The target, a head-tail joining protein from Nitrospirillum: MPDVFDVALDALYADPNMACDGVYTPDGGAPVAVRVVWAQPDRDFSSSNGGGVTARATIARIRTSELPAAARGAALVVDGVPYQVDKPTQPGKRRREWHLELSPL

The starting design, an 87-residue minibinder: SELERIVQKAKNQLDYFKGVSPELDEAVSKLEKILKEDNPPALDVAERIIELGLTIIKVIPKGSPLMAPARTWIYIVLEMIDFMDSN

The site includes a target helix bearing F5, A8, L9 and L12, a loop from D15 to M18, and a neighboring surface with V37, W38, Q40, R61, R94, R96 and E97. The binder meets it mainly with its third and fourth helices. All structures and binding effects here are computed, not measured. Each mutant is built on and compared with the working design, the best so far. Replacements are always in the binder.

Problem: Can you tell whether L54K with L78R damages the interface?

Solution: Yes, predicted binding suffers greatly. L54, in helix 3, rests on the target's A8, and L78, in helix 4, lies against its L12 and R61. The mutant has no reliable docked arrangement, so its contacts cannot be read. Positive charges plausibly suit these largely greasy spots poorly, though either replacement could be responsible.

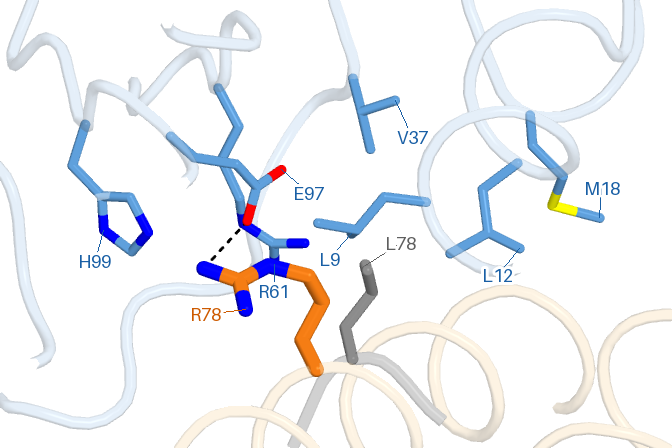
L78R near the target's L12, M18 and R61, with the old side chain gray, the new one orange and target residues blue. Each close-up shows one of several predicted models, with close polar atoms joined by dashes; the text follows the consensus of the predictions, so the two can differ.

Problem: Is L78Y alone bad news for binding?

Solution: Yes, binding is predicted to weaken. Tyrosine keeps leucine's contacts with the target's L12 and R61 and also reaches L9 and V37. Touching more is not necessarily fitting better: its hydroxyl may be costly to bury among nonpolar side chains.

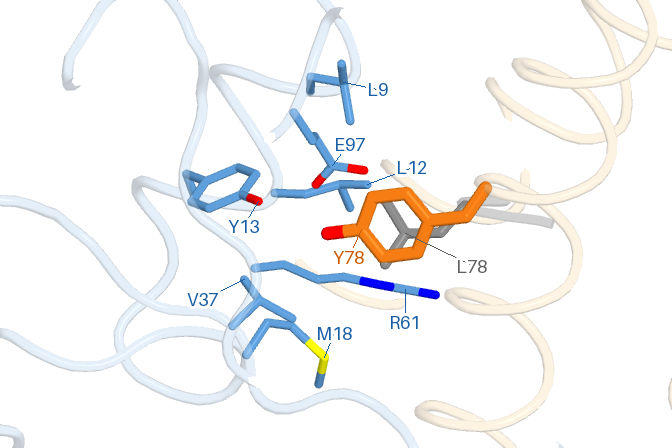
L78Y near the target's L9, L12, V37 and R61.

Problem: True or false: K62E with L78F strengthens binding.

Solution: False; predicted binding is essentially unchanged, and the starting design stays. Loop position 62 touches the target's N17 with either charge. F78 adds the target's L9, Y13 and V37 to leucine's partners, while the binder's R71 and V77 lose the target's M18 and L12, respectively. A ring without a hydroxyl seems tolerable, although K62E clouds the comparison with tyrosine.

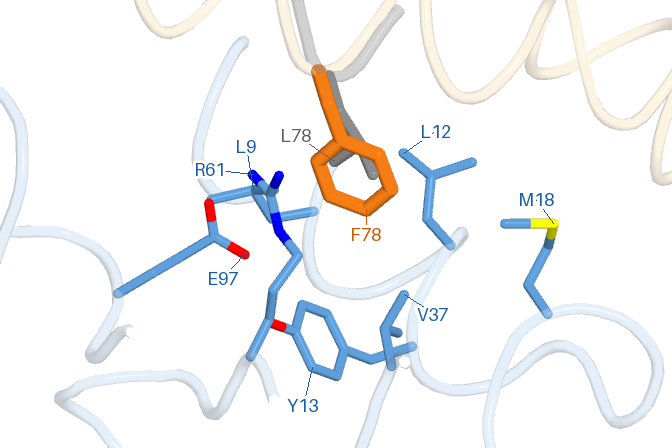
L78F near the target's L9, L12, Y13, V37 and R61.

Problem: Does I57S with D85Y harm the interface?

Solution: Yes, binding likely suffers. In helix 3, I57 covers the target's L12 and D15, whereas serine only hydrogen-bonds to D15. At the end of helix 4, Y85 gives up aspartate's salt bridge to the target's R96, gaining contact with F5 and hydrogen bonds to D6. The new interactions may not repay the lost nonpolar cover and charge pairing.

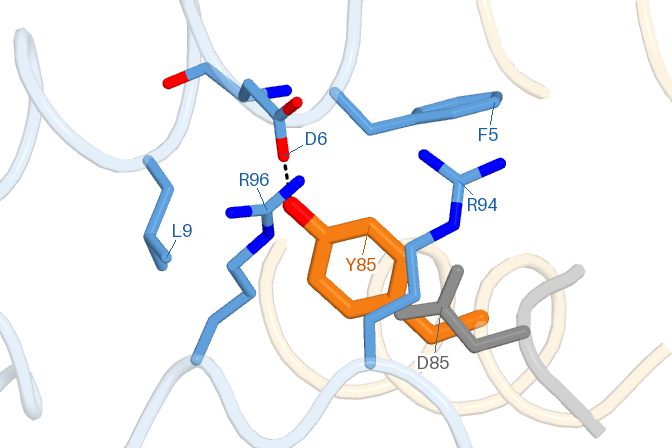
D85Y near the target's F5, D6, R94 and R96.

Problem: Is V59I with M67Q bad news for binding?

Solution: No, good news: predicted binding rises, and this mutant becomes the working design. Position 59, in helix 3, has no lasting target contact either way. Early in helix 4, M67 merely leans on the target's N17, while glutamine hydrogen-bonds to it. Pairing amide with amide is an appealing explanation, but V59I could contribute indirectly.

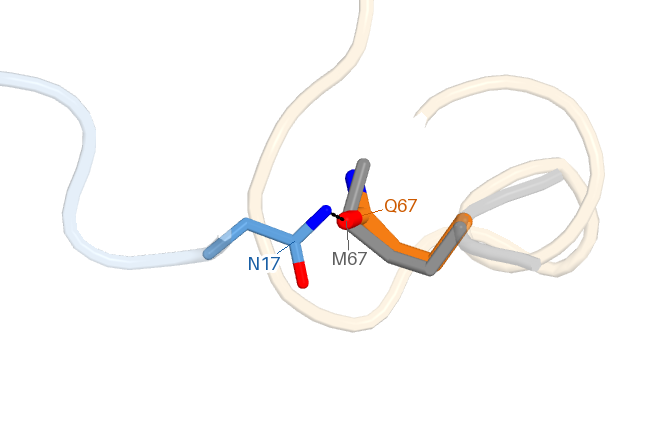
M67Q beside the target's N17.

Problem: True or false: Y75I with D82Y improves binding.

Solution: False; modelled binding gets weaker. Both sit in helix 4. Y75 lies against the target's M18 and Q40 and hydrogen-bonds to the backbone of W38, while the shorter isoleucine holds no steady contact. Y82 trades aspartate's salt bridge to the target's R61 for contact with P91 and a hydrogen bond to E97. Losing Y75's reach is a plausible cause, though it is not tested alone.

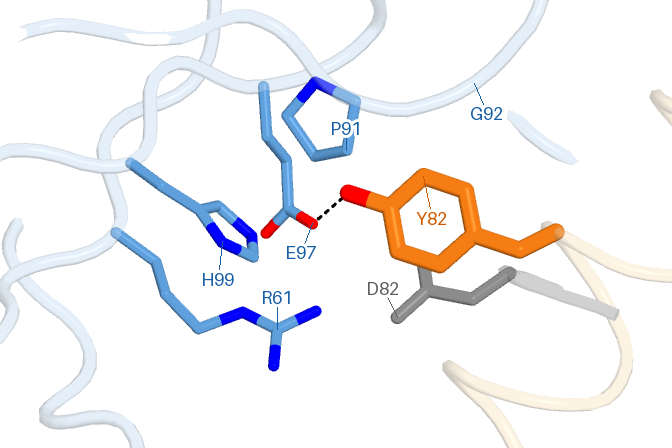
D82Y near the target's R61, P91 and E97.

Problem: Would you expect L35F with W73F to damage the interface?

Solution: No, it likely benefits binding, and both replacements join the working design. Neither position 35, in helix 2, nor 73, in helix 4, keeps in touch with the target before or after. Elsewhere, the binder's D85 gains a backbone-to-backbone hydrogen bond with the target's K93. Altered packing within the binder may help, but the contacts do not establish a cause.

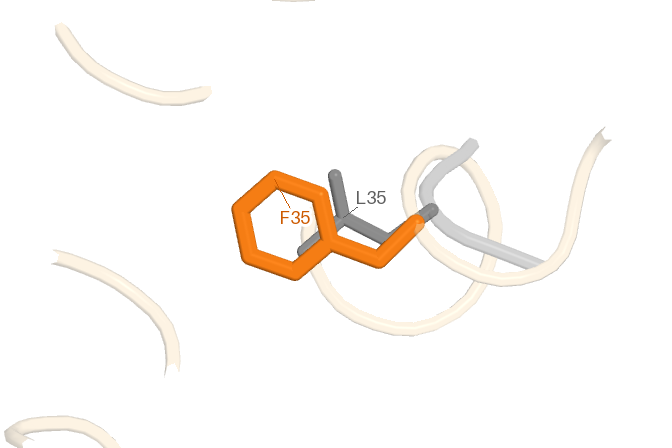
L35F, with no target residue close enough to be drawn.

Problem: Is L78V with D85E bad news for binding?

Solution: Yes, predicted binding falls. The smaller V78 still touches the target's L12 but no longer reaches R61, and the binder's I57 and V77 both slip off L12. E85 preserves the R96 salt bridge and K93 backbone bond but loses the target's R94. Thinner cover over L12 may matter, as may the longer acid.

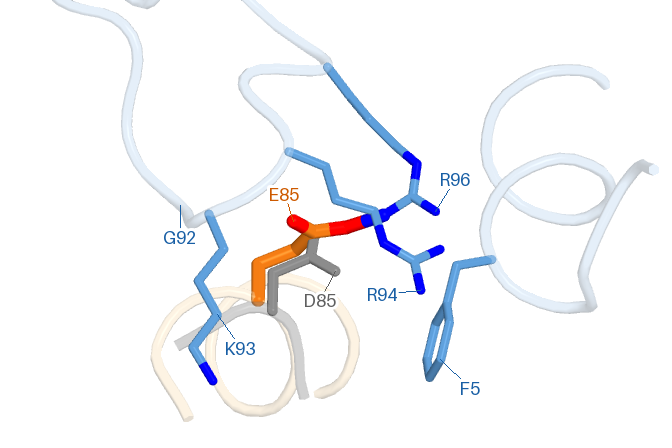
D85E near the target's K93, R94 and R96.

Problem: True or false: L54F with S86E strengthens binding.

Solution: False; binding is predicted to decline. L54 only grazes the target's A8, A11 and L12, whereas phenylalanine settles against A8 and A11. Near the binder's C-terminus, S86 brushes the target's G92, and glutamate brushes G92 and K93. These contacts do not explain the decline.

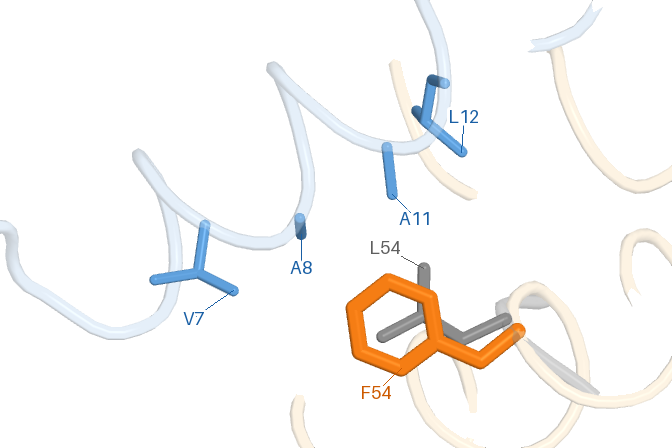
L54F near the target's V7, A8, A11 and L12.

Problem: Can you tell whether I74L hurts the interface?

Solution: It does not; binding likely benefits, and L74 enters the working design. Both isomers contact the target's L12 and M18 from helix 4. Around them, the binder's I57 gains the target's A11, Y75 gains V37, and Q67 adds a backbone hydrogen bond with N17, though R71 leaves M18. Leucine branches farther from the backbone and favors helices, so it may seat this helix better.

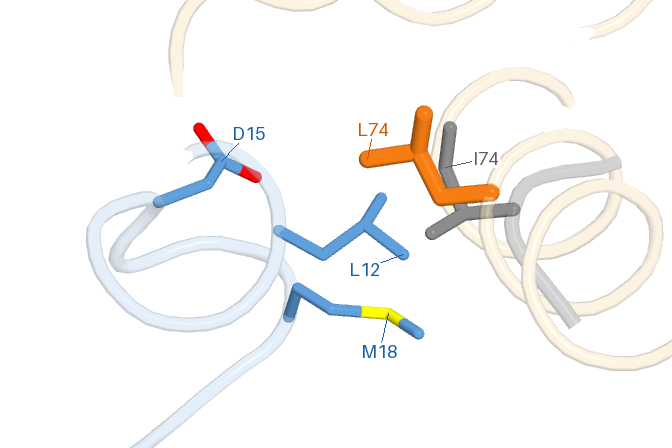
I74L near the target's L12, D15 and M18.

Problem: Is I81L with D82G bad news for binding?

Solution: No, the prediction is neutral, and neither is kept. In helix 4, L81 retains the target's F5 and L9 and adds A8. Glycine removes the salt bridge to the target's R61, but also an acid sitting near its like-charged E97, so the effects may offset. The binder's D85 swaps its R96 salt bridge for hydrogen bonds to the target's K93 and R94 backbone. Neither bridge looks indispensable in this combination.

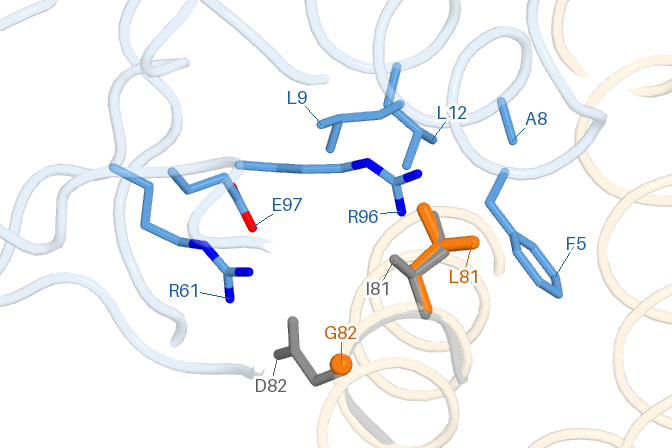
I81L and D82G near the target's F5, A8, L9, R61 and E97.

Problem: True or false: L74F with L78D improves binding.

Solution: False; predicted binding gets much weaker. F74 keeps the target's L12 and M18 and adds V37. D78 forms a salt bridge with the target's R61, but abandons L12 and M18 and sits near the negative E97. The binder also loses contacts with the target's P16 and N17. As with L78R, a charge at 78 is the natural suspect, although neither charge is tested alone.

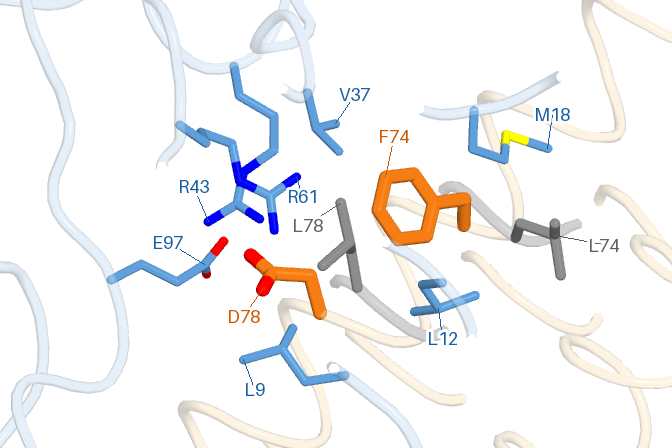
L78D and L74F near the target's L12, M18, V37, R61 and E97.

Problem: Does I50V with I81M damage the interface?

Solution: No, binding likely holds, and the working design stays. V50, in helix 3, touches the target's F5 and A8 just as isoleucine does. M81 keeps the target's F5 and L9 and adds A8, while the binder's M84 loses F5. This patch seems to accept nonpolar side chains of several shapes.

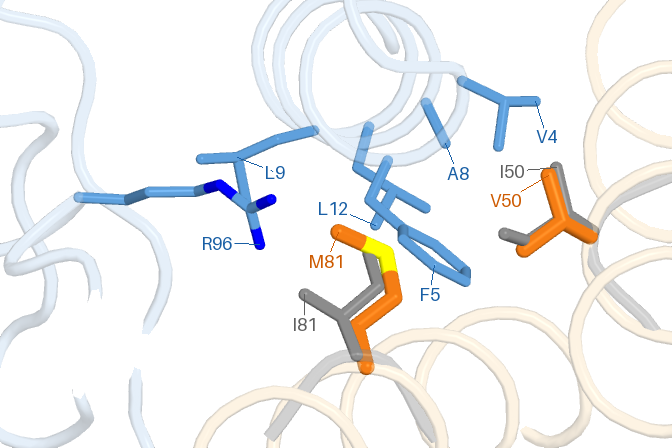
I81M and I50V near the target's F5, A8 and L9.

Problem: Is L43M with I50P bad news for binding?

Solution: No, predicted binding is about level, and neither is adopted. Position 43, in helix 3, only skims the target's F5 with either residue. P50 keeps the target's F5 and trades A8 for V4, while the binder's E47 gains V4 and F5. Proline often disrupts helices, but such shifting contacts may compensate here.

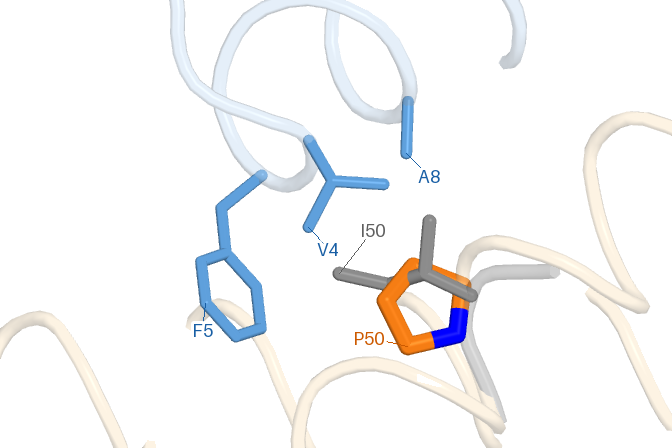
I50P near the target's V4, F5 and A8.

Problem: True or false: Q8K with Q67K strengthens binding.

Solution: False; modelled binding is essentially unchanged, so both glutamines stay. Position 8, in helix 1, has no regular target partner either way. K67 still lies against the target's N17 and keeps the backbone hydrogen bond, but loses glutamine's side-chain bond. That bond therefore seems dispensable, a caution against crediting it for the earlier predicted gain.

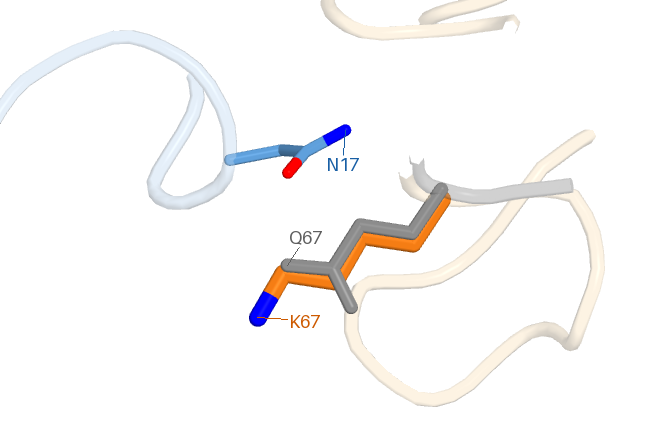
Q67K beside the target's N17.

Problem: Would you expect A70L with D82N to harm the interface?

Solution: Yes, binding likely suffers. In helix 4, A70 grazes the target's N17, and leucine grazes D15 as well. N82 loses the salt bridge, only brushing the target's R61 and E97. Meanwhile the binder's I57 comes off the target's L12 and D15. Since the D82G mutant loses the same bridge without a predicted penalty, bulk at 70 may be disturbing its neighbors, but this remains an inference.

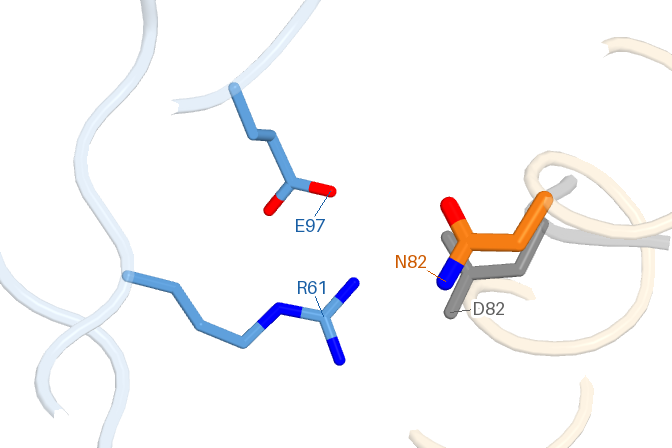
D82N near the target's R61 and E97.

Problem: Is I50L with R71H bad news for binding?

Solution: No, the predicted effect is neutral, and neither is carried forward. L50 keeps the target's F5 and A8 and adds V4. In helix 4, R71 touches the target's N17 and P41 and hydrogen-bonds to their backbones. Histidine loses those bonds but keeps both neighbors and reaches the target's F45, perhaps an even exchange.

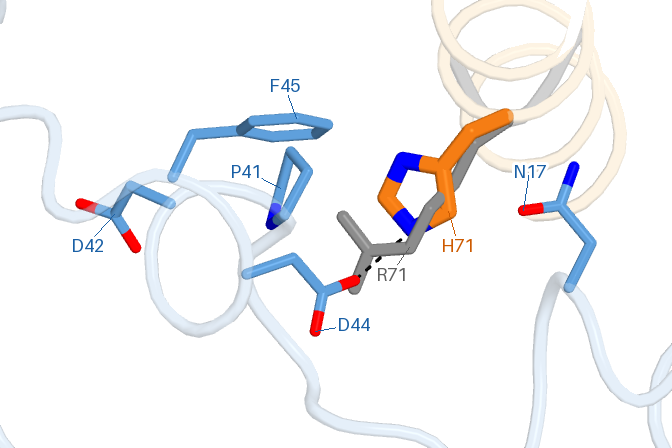
R71H near the target's N17, P41 and F45.

The best design overall is the one reached with I74L, which also carries L35F, V59I, M67Q and W73F. It has a confidently modelled interface and is predicted to bind far better than the start.

Its sequence: SELERIVQKAKNQLDYFKGVSPELDEAVSKLEKIFKEDNPPALDVAERIIELGLTIIKIIPKGSPLQAPARTFLYIVLEMIDFMDSN

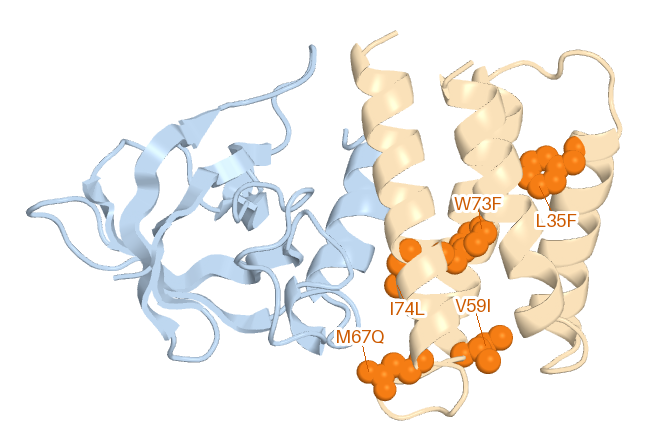
The final complex, with the target pale blue, the binder pale orange and side chains that differ from the start as orange spheres.

The predictions favor a well-fitted nonpolar face over the target's L12 and M18, supplied by the binder's I57, L74, V77 and L78. Leucine beats isoleucine at 74. Position 78 appears to need a fairly large hydrocarbon: leucine serves and phenylalanine seems tolerated, while tyrosine is disfavored, as are the mutants containing valine or a charge there. Over the target's F5, A8 and L9, binder positions 50 and 81 accept varied nonpolar shapes.

Around that center, the favored design uses Y75 to reach the target's W38 backbone, Q67 and R71 to meet N17, and D82 and D85 to pair with R61 and R96. Several of these polar bonds can be exchanged without predicted loss. Phenylalanines at 35 and 73 are favored as a pair despite making no steady target contact.

On evidence from paired replacements, the predictions advise against stripping away I57 or Y75, adding charge or bulk at 54, or enlarging A70. Above all, they favor keeping the nonpolar center covered, even when a charged side chain there could form a new salt bridge.